How does an antibody hold on to a largely helical patch where acidic and basic side chains sit among leucines and aromatic rings? Covering the greasy groups is favorable, but burying a charge is costly unless a partner replaces the water around it. That was the problem posed by this site on a NIPSNAP family protein from Actinomycetes.

The target sequence: MITCVVEYVIDPAKIEAFERFGRRWMELVDRHGGTHHGYFLPSEGASDKALALFSFPSLAAYEEYRTLFGKDPEFIEADRIRDESGCVLRYERTFMRPLLPDAP

The starting antibody Fv: VH: QVQLQQSGAELARPGASVKLSCKASGYTSTSARESWVKQRTGQGLEWIGENFLSFGKTYHNEKFRGKATLTADKSSSTAYVQLSSLTSEDSAVYFCARWEVPPYKHYWGQGTLVTVSA VL: DVLMTQTPLSLPVSLGDQASISCRSSQSLEHPFGDNGLEWYLQKPGQSPKLLIYKASNRYSGVPDRFSGSGSGTDFTLKISRVEAEDLGVYYCFQNFAAPSTFGGGTKLEIK

Predicted structure:
Amino acid sequence: MITCVVEYVIDPAKIEAFERFGRRWMELVDRHGGTHHGYFLPSEGASDKALALFSFPSLAAYEEYRTLFGKDPEFIEADRIRDESGCVLRYERTFMRPLLPDAP
Amino acid sequence: QVQLQQSGAELARPGASVKLSCKASGYTSTSARESWVKQRTGQGLEWIGENFLSFGKTYHNEKFRGKATLTADKSSSTAYVQLSSLTSEDSAVYFCARWEVPPYKHYWGQGTLVTVSA
Amino acid sequence: DVLMTQTPLSLPVSLGDQASISCRSSQSLEHPFGDNGLEWYLQKPGQSPKLLIYKASNRYSGVPDRFSGSGSGTDFTLKISRVEAEDLGVYYCFQNFAAPSTFGGGTKLEIK
């Protein structure tokens, strides 16, 4: 299991567009072999920082999933939310080994 | 080891339809995509489309819209391409290919010759 | 569509020569994490194509180390350090980055 941590710098004036972007991507990840752990938005502190976390069974599985981004109309449309609004100024991806709590 | 077995050669008349099959045998991964490739005699390779079996999604080259329809039967590990409204331009060898992860494995079928003649 | 341009179209060689094949794409094939959605295939006469290189530079299992891929973005190269008779055939580059996926026009490696 591998977890991708995405660190966003966003435009705070466009938070509603960023929320729509995040909702779409959570659905896409969950339907395409991943598990999305959520988007984490500014509350207190910095107004322009956000995180997203999602996992795949392996880095190879993530890389296969990544091939859809330029092909699938849903992924292209999801990226259009970001591109047309300008809500994401930059981002970084880090792949980490998850240490998660046990299921209840 | 996975092997891809394609259906036998087809001889068809203009205007007919044919359905080609590609069966994966052996130990297969659930994370796989299957592709179809056309090659006319003495010419290059042309991507028709692909099917992501785990997601039930199919992507077509727009050039083949209305000509080629990709389907799959996950339970039998068999991919299909249906070619409709055949013309002489559809005479070609049709290959299937399969990409699996993890680990990365890539396989080709032996090809199926389709000949369209009056 | 992403246009894939291969050069040369024909590459006559002597056995033991080094061969170099170029592939240029009409747009970048580089993912944000640095991987490139570019593959190299060899098709020998009367046979199905076979994968040589994936992600621009990774040799597929069983491919001899005389084959190497390099490049990123829009410019890619396949090199064969010492050509053997079994290497003769048509080489294709292929992008699996954007739909539709596209092949280059092919490069025929042949004995001069």
């Amino acid at each position: 299991m591998i977890t991708c941590v995405v660190e966003y710098v966003i435009d705070p004036a466009k938070i509603e567009a960023f929320e729509r972007f995040g909702r779409r991507w959570m659905e896409l990840v969950d339907r395409h072999g991943g598990t999305h752990h959520g988007y984490f938005l500014p509350s207190e502190g910095a107004s322009d920082k956000a995180l997203a976390l999602f996992s795949f069974p392996s880095l190879a599985a993530y890389e296969e999933y990544r091939t859809l981004f330029g092909k699938d109309p849903e992924f292209i449309e999801a990226d259009r939310i970001r591109d047309e609004s300008g809500c994401v100024l930059r981002y970084e991806r880090t792949f980490m080994r998850p240490l998660l709590p046990d299921a209840p | 080891q996975v092997q891809l077995q394609q259906s036998g050669a087809e001889l068809a008349r203009p205007g007919a339809s044919v359905k080609l099959s590609c069966k994966a045998s052996g130990y297969t991964s659930t994370s796989a995509r299957e592709s179809w490739v056309k090659q006319r005699t003495g010419q290059g390779l042309e991507w028709i489309g692909e099917n992501f079996l785990s997601f039930g999604k199919t992507y077509h080259n727009e050039k083949f819209r209305g000509k080629a329809t990709l389907t799959a039967d996950k339970s039998s590990s068999t991919a299909y391409v249906q070619l409709s409204s055949l013309t002489s331009e559809d005479s070609a060898v049709y290959f299937c290919a399969r990409w699996e992860v993890p680990p990365y494995k890539h396989y080709w079928g032996q090809g199926t010759l389709v000949t369209v003649s009056a | 569509d992403v246009l894939m341009t291969q050069t040369p179209l024909s590459l006559p060689v002597s056995l033991g020569d080094q061969a170099s094949i170029s592939c240029r794409s009409s747009q970048s094939l580089e993912h944000p994490f640095g991987d490139n959605g570019l593959e190299w295939y060899l098709q020998k006469p009367g046979q199905s194509p076979k994968l040589l290189i994936y992600k621009a530079s990774n040799r597929y299992s069983g491919v001899p180390d005389r084959f190497s891929g390099s490049g990123s973005g829009t410019d890619f190269t396949l090199k064969i350090s010492r050509v053997e008779a079994e290497d003769l055939g048509v080489y294709y580059c292929f992008q699996n980055f954007a739909a539709p996926s596209t092949f280059g026009g092919g490069t025929k490696l042949e004995i001069k």

Heavy- and light-chain residues carry the prefixes H: and L:, target residues have no prefix, and numbering runs sequentially along each chain rather than by an antibody scheme. Every structure and every effect on binding here was computed, not measured.

## Step 1: Histidine at H:31, leucine at L:97

The variant with S to H at position H:31 and F to L at position L:97 was predicted to bind more tightly than the starting design, which had no reliable pose. H:H31 lay against E64 and hydrogen bonded to it, while L:L97 only grazed G70 and K71. Histidine suits a carboxylate neighbor, though either change could have brought the gain. This became the current lead.

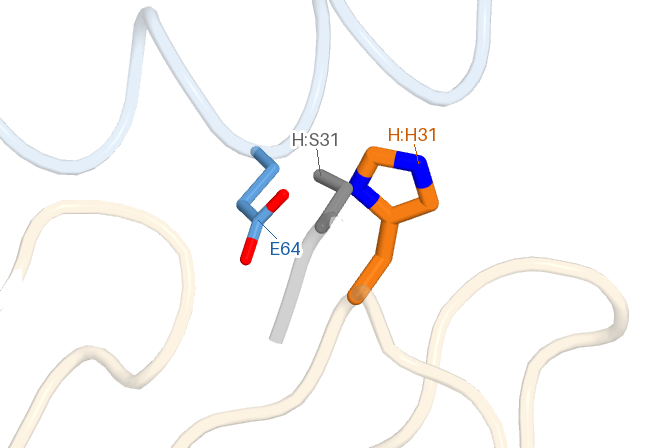
S to H at position H:31 beside E64, with the old side chain gray, the new one orange and the target blue. The close-ups each come from a single predicted structure, whose polar contacts are dashed; the discussion ignores those that don't recur across predictions.

## Step 2: Tryptophan at H:55

With F to W at position H:55, the modelled grip was about as tight as the current lead's. Both rings rested on H32, E64, Y65 and L68, so the larger one apparently found nothing more to cover. New contacts elsewhere, H:Y104 with E63 and a hydrogen bond from L:H31 to R66, brought no net benefit. Phenylalanine stayed.

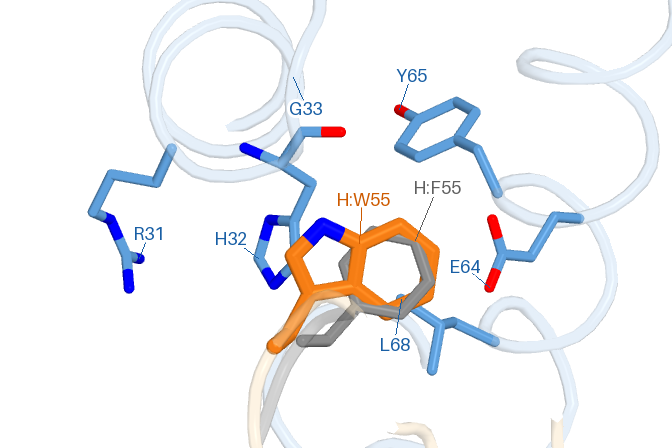
F to W at position H:55, with target residues including H32, E64, Y65 and L68.

## Step 3: Tyrosine at H:55, tryptophan at L:31

The binder bearing F to Y at position H:55 and H to W at position L:31 underperformed the current lead in the prediction. H:F55 had covered the patch around Y65 and L68, and L:H31 had leaned on R66. The variant could not be placed reliably, leaving no contacts to show whether the added hydroxyl or the bulkier ring was responsible. Both were dropped.

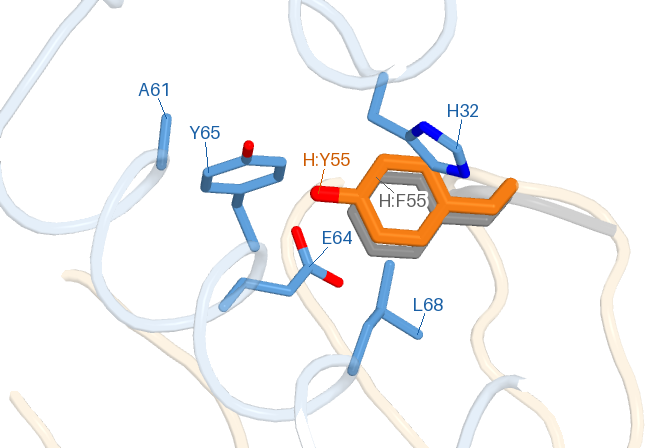
F to Y at position H:55, with H32, A61, E64, Y65 and L68.

## Step 4: Methionine at H:59, arginine at L:96

With Y to M at position H:59 and N to R at position L:96, predicted recognition of the target was far poorer. H:Y59 had lain across L68, K71 and D72, hydrogen bonding to D72, and L:N96 had hydrogen bonded to K71. No trustworthy pose remained. Losing the ring or bringing a positive charge toward K71 could each have hurt, and neither change was kept.

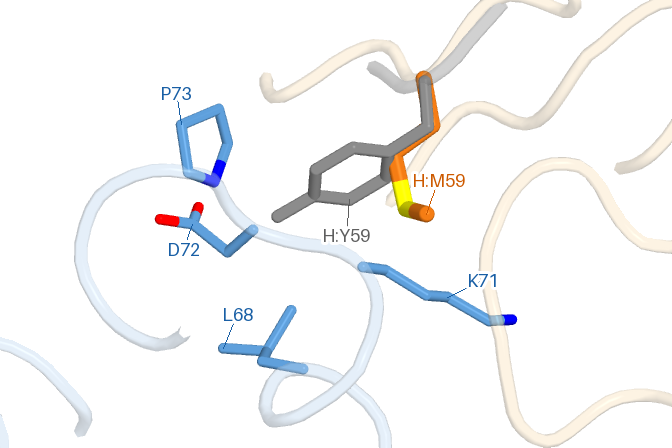
Y to M at position H:59, overlaid on the earlier design's pose, with L68, K71, D72 and P73.

## Step 5: Arginine at L:31

After H to R at position L:31, the binder showed a large loss in predicted affinity relative to the current lead. The histidine had rested against R66, whereas the variant had no dependable pose. Repulsion between two arginines was a plausible cause, as was poor room for a longer side chain. Histidine was retained.

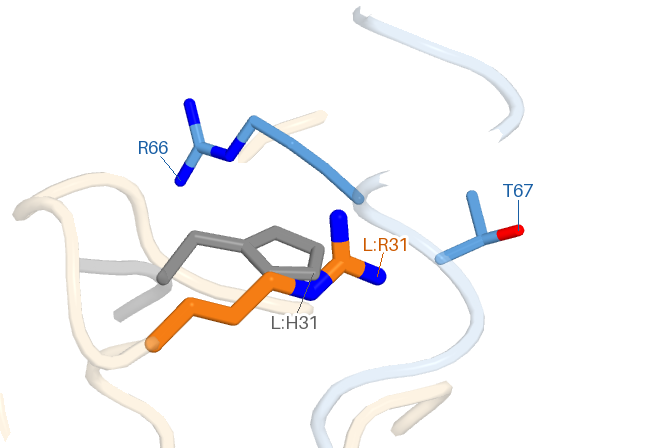
H to R at position L:31, with R66 and T67.

## Step 6: Tyrosine at H:32, methionine at H:52

There was reason to expect that A to Y at position H:32 with F to M at position H:52 made binding neither stronger nor weaker. The backbone hydrogen bond from H:A32 to E64 gave way to a glancing touch. H:M52 reached only L68, where phenylalanine had also covered T67 and K71. These thinner contacts did not explain the tie, and the current lead stood.

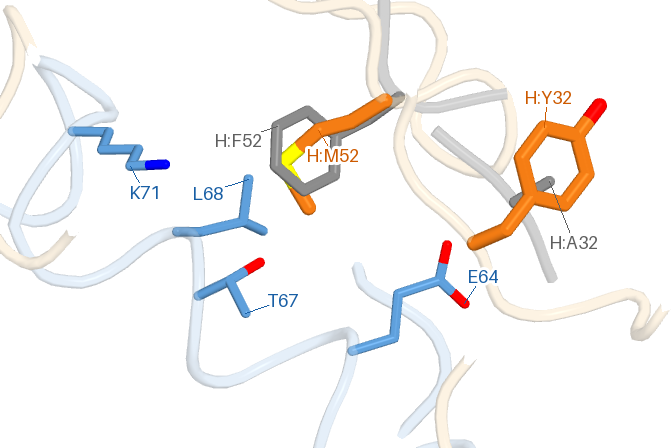
F to M at position H:52 and A to Y at position H:32, with E64, T67, L68 and K71.

## Step 7: Glycine at H:54, tyrosine at L:98

The variant with S to G at position H:54 and A to Y at position L:98 was computed to bind more tightly than the current lead. Glycine gave up the serine's hydrogen bond to E64. L:Y98 settled onto G70, which alanine had hardly reached and whose lack of a side chain lets a ring come close.

Elsewhere, L:H31 and L:F33 met F69 and L:S101 hydrogen bonded to K71, while L:K55 lost its salt bridge with E63. The benefit may have come from this broader resettling, and both changes were carried forward.

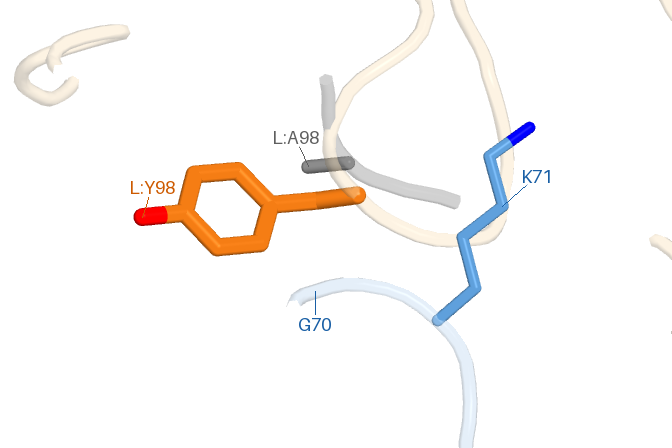
A to Y at position L:98, with G70 and K71.

## Step 8: Phenylalanine at H:59, isoleucine at L:97

Once Y to F at position H:59 and L to I at position L:97 were made, the predicted grip roughly matched the current lead's. H:F59 lost the hydrogen bond to D72 but lay against L68, K71 and D72, suggesting that the hydroxyl was dispensable. L:I97 remained as peripheral as leucine, and L:S101 lost its bond to K71. Neither change was adopted.

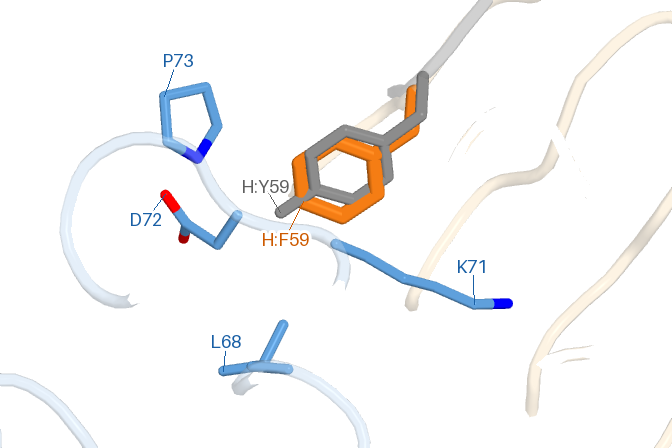
Y to F at position H:59, with L68, K71, D72 and P73.

## Step 9: Glutamate at L:33

The binder bearing F to E at position L:33 outperformed the current lead in the model. Phenylalanine had touched F69, Y91 and R93. Glutamate instead sat against Y62 and R66, hydrogen bonding to the first and forming a salt bridge with the second, so a carboxylate seemed the better match for this basic corner.

In the heavy chain, H:H31 gained contact with A60 and A61, and H:F52 with E64. Although the bond from L:S101 to K71 disappeared, this became the current lead.

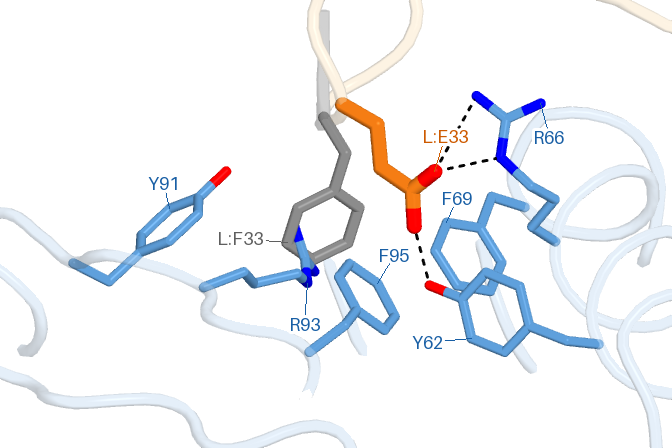
F to E at position L:33, with Y62, R66, F69, Y91, R93 and F95.

## Step 10: Methionine at H:52, glutamate at L:55

With F to M at position H:52 and K to E at position L:55, predicted recognition was poorer. Methionine kept L68 but let go of E64, T67 and K71. In the current lead, L:K55 was again bridging to E63, albeit near the like charge of R66. Glutamate lost that bridge and merely brushed R66. Since H:M52 had been tolerated in step 6, suspicion fell on the charge reversal, though the backgrounds differed. Both were discarded.

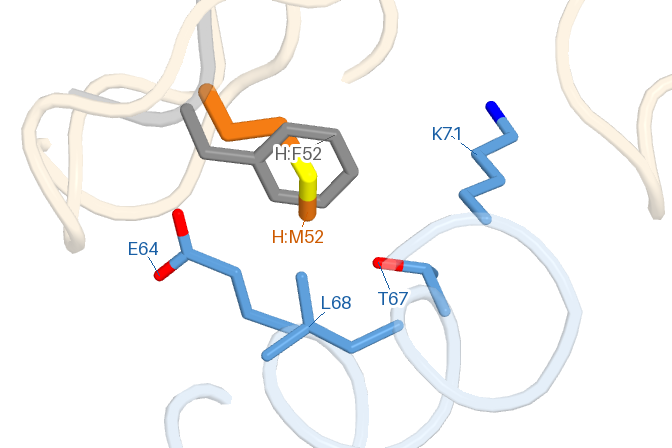
F to M at position H:52, with E64, T67, L68 and K71.

## Step 11: Aspartate at H:54, glutamine at H:57

After G to D at position H:54 and K to Q at position H:57, computed affinity fell far below the current lead's. H:Q57 kept a hydrogen bond to H32 but lost the lysine's packing there and its salt bridge with D72. E64 lost its hydrogen bonds to H:H31 and to the backbone at H:53 and H:54.

New contacts by H:R33, H:E50 and L:E33 did not compensate. Both changes made the loop more negative beside acidic target residues, a likely source of trouble, and neither was kept.

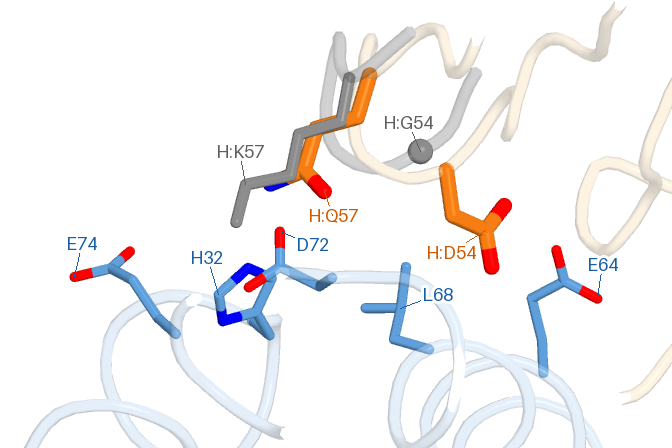
K to Q at position H:57 and G to D at position H:54, with H32, E64, L68, D72 and E74.

## Step 12: Glycine at L:33

There was reason to expect that E to G at position L:33 made binding much weaker. The hydrogen bond to Y62 and the salt bridge with R66 vanished, leaving a faint touch on R93. The heavy-chain contacts gained in step 9 went too, suggesting that glutamate helped seat the whole Fv. It stayed in the current lead.

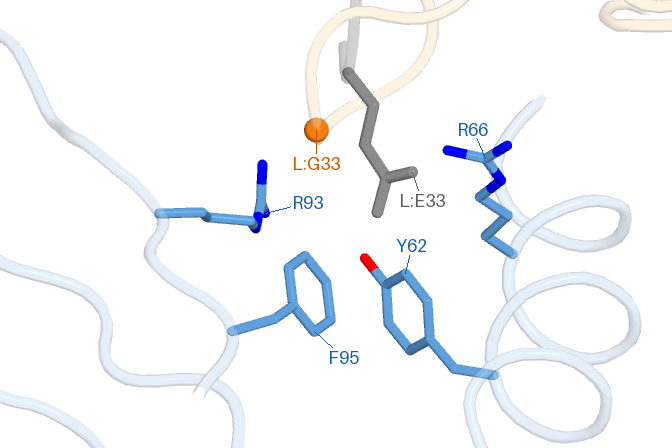
E to G at position L:33, with Y62, R66, R93 and F95.

## Step 13: Phenylalanine at H:101

The variant with V to F at position H:101 was predicted to bind more tightly than the current lead. Valine had reached only E63, while the ring extended to L59 as well, probably burying more nonpolar surface. An unfavorable approach between H:R33 and K71 also disappeared. The change was carried forward.

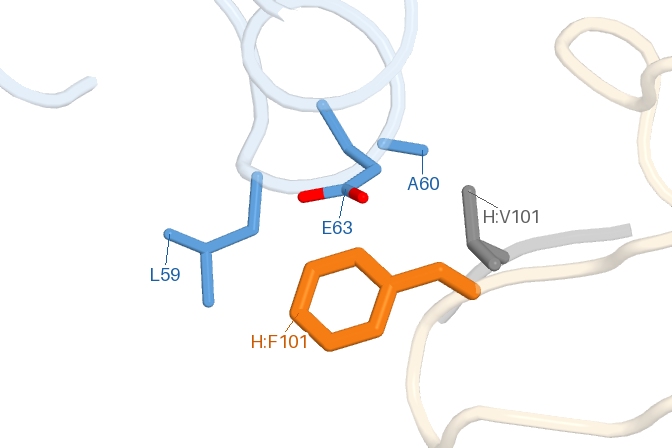
V to F at position H:101, with L59, A60 and E63.

## Step 14: Isoleucine at H:104

With Y to I at position H:104, the modelled grip was looser than the current lead's. Tyrosine had pressed against E63 and hydrogen bonded to it, whereas isoleucine, shorter and without a donor group, made no lasting contact. L:K55 regained its bridge to E63, but H:R33 moved back near K71. Tyrosine stayed.

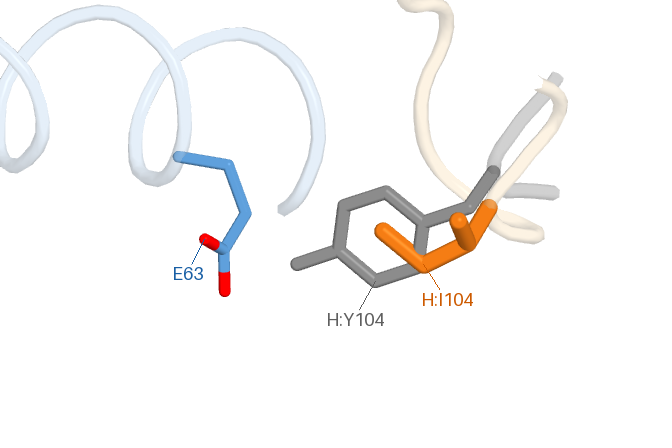
Y to I at position H:104, with E63.

## Step 15: Serine at H:54, tyrosine at H:99

The binder bearing G to S at position H:54 and W to Y at position H:99 was predicted to perform like the current lead. Serine hydrogen bonded to E64, as the glycine backbone had, and neither ring at H:99 steadily touched the target. Among other shifts that may have cancelled out, H:K57 gained a salt bridge with E74 but neared R31, and H:F101 traded L59 for A60.

Neither change was adopted. The tie hinted that L:Y98 had mattered more than H:G54 in step 7.

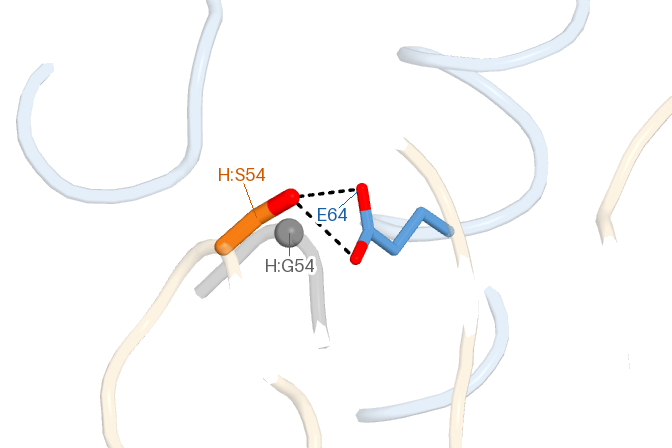
G to S at position H:54, with E64.

## Step 16: Alanine at L:101

After S to A at position L:101, the binder lost predicted affinity relative to the current lead. Serine had only skimmed K71, and alanine made no consistent contact. So small a difference did not readily explain the loss, although serine had hydrogen bonded to K71 in an earlier lead. It was retained.

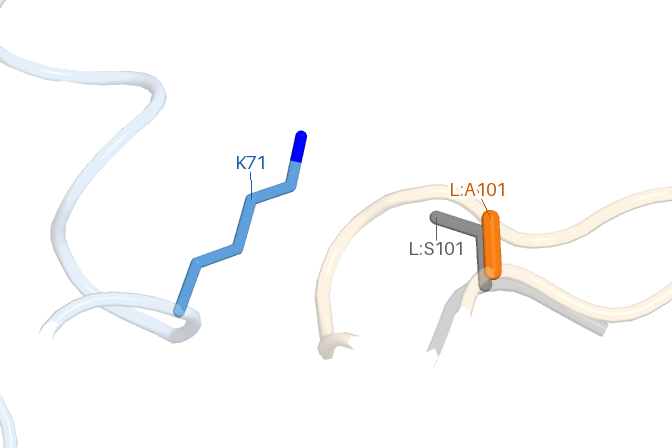
S to A at position L:101, with K71.

## Step 17: Tyrosine at L:96

N to Y at position L:96 was expected to make binding far weaker than the current lead's. The backbone hydrogen bond to K71 survived, but the side-chain bond did not. H:R33 also left T67 and H:F101 left L59, and new links from L:K55 to E63 and L:S101 to K71 did not make up for it. As with arginine in step 4, a large residue seemed a poor substitute for the compact amide, which stayed.

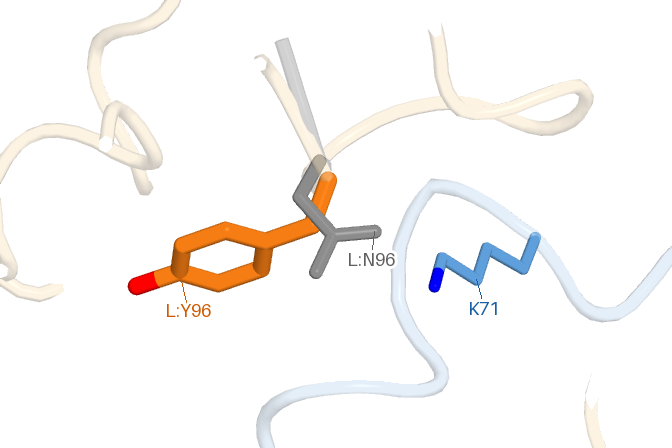
N to Y at position L:96, with K71.

## The resulting design

The best design came from step 13. It carried H:H31, H:G54, H:F101, L:E33, L:L97 and L:Y98, and was predicted to bind far better than the start, with moderate confidence in the modelled interface.

Its sequence: VH: QVQLQQSGAELARPGASVKLSCKASGYTSTHARESWVKQRTGQGLEWIGENFLGFGKTYHNEKFRGKATLTADKSSSTAYVQLSSLTSEDSAVYFCARWEFPPYKHYWGQGTLVTVSA VL: DVLMTQTPLSLPVSLGDQASISCRSSQSLEHPEGDNGLEWYLQKPGQSPKLLIYKASNRYSGVPDRFSGSGSGTDFTLKISRVEAEDLGVYYCFQNLYAPSTFGGGTKLEIK

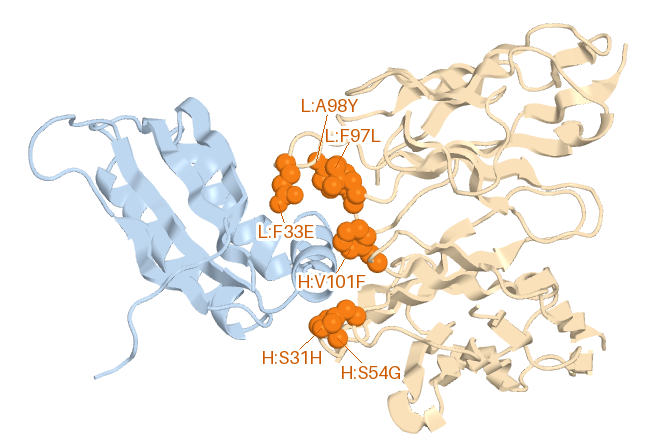
The final complex, with the target pale blue, the binder pale orange and side chains that differ from the start as orange spheres.

## What this target wants

The predictions favored well-matched polar partners for the target's charges. The clearest cases, each tested alone, were glutamate at L:33 against Y62, R66 and R93, asparagine at L:96 against K71, histidine at L:31 against R66, and tyrosine at H:104 against E63. Serine also beat alanine at L:101. Paired changes gave softer support to lysine at H:57 near D72 and to hydrogen bonds to E64 from H:H31 and the backbone at H:53 and H:54.

Around these, the favored design laid rings on exposed surface: H:F101 on L59, L:Y98 on G70, and H:F52, H:F55 and H:Y59 around L68. That last group allowed some latitude, as variants with methionine at H:52, tryptophan at H:55 or phenylalanine at H:59 could tie.

The predictions disfavored bulky or positively charged replacements at L:31 and L:96, removal of the polar side chains at L:33 and H:104, and, on paired evidence, a more negative binder surface facing E63, E64 and D72.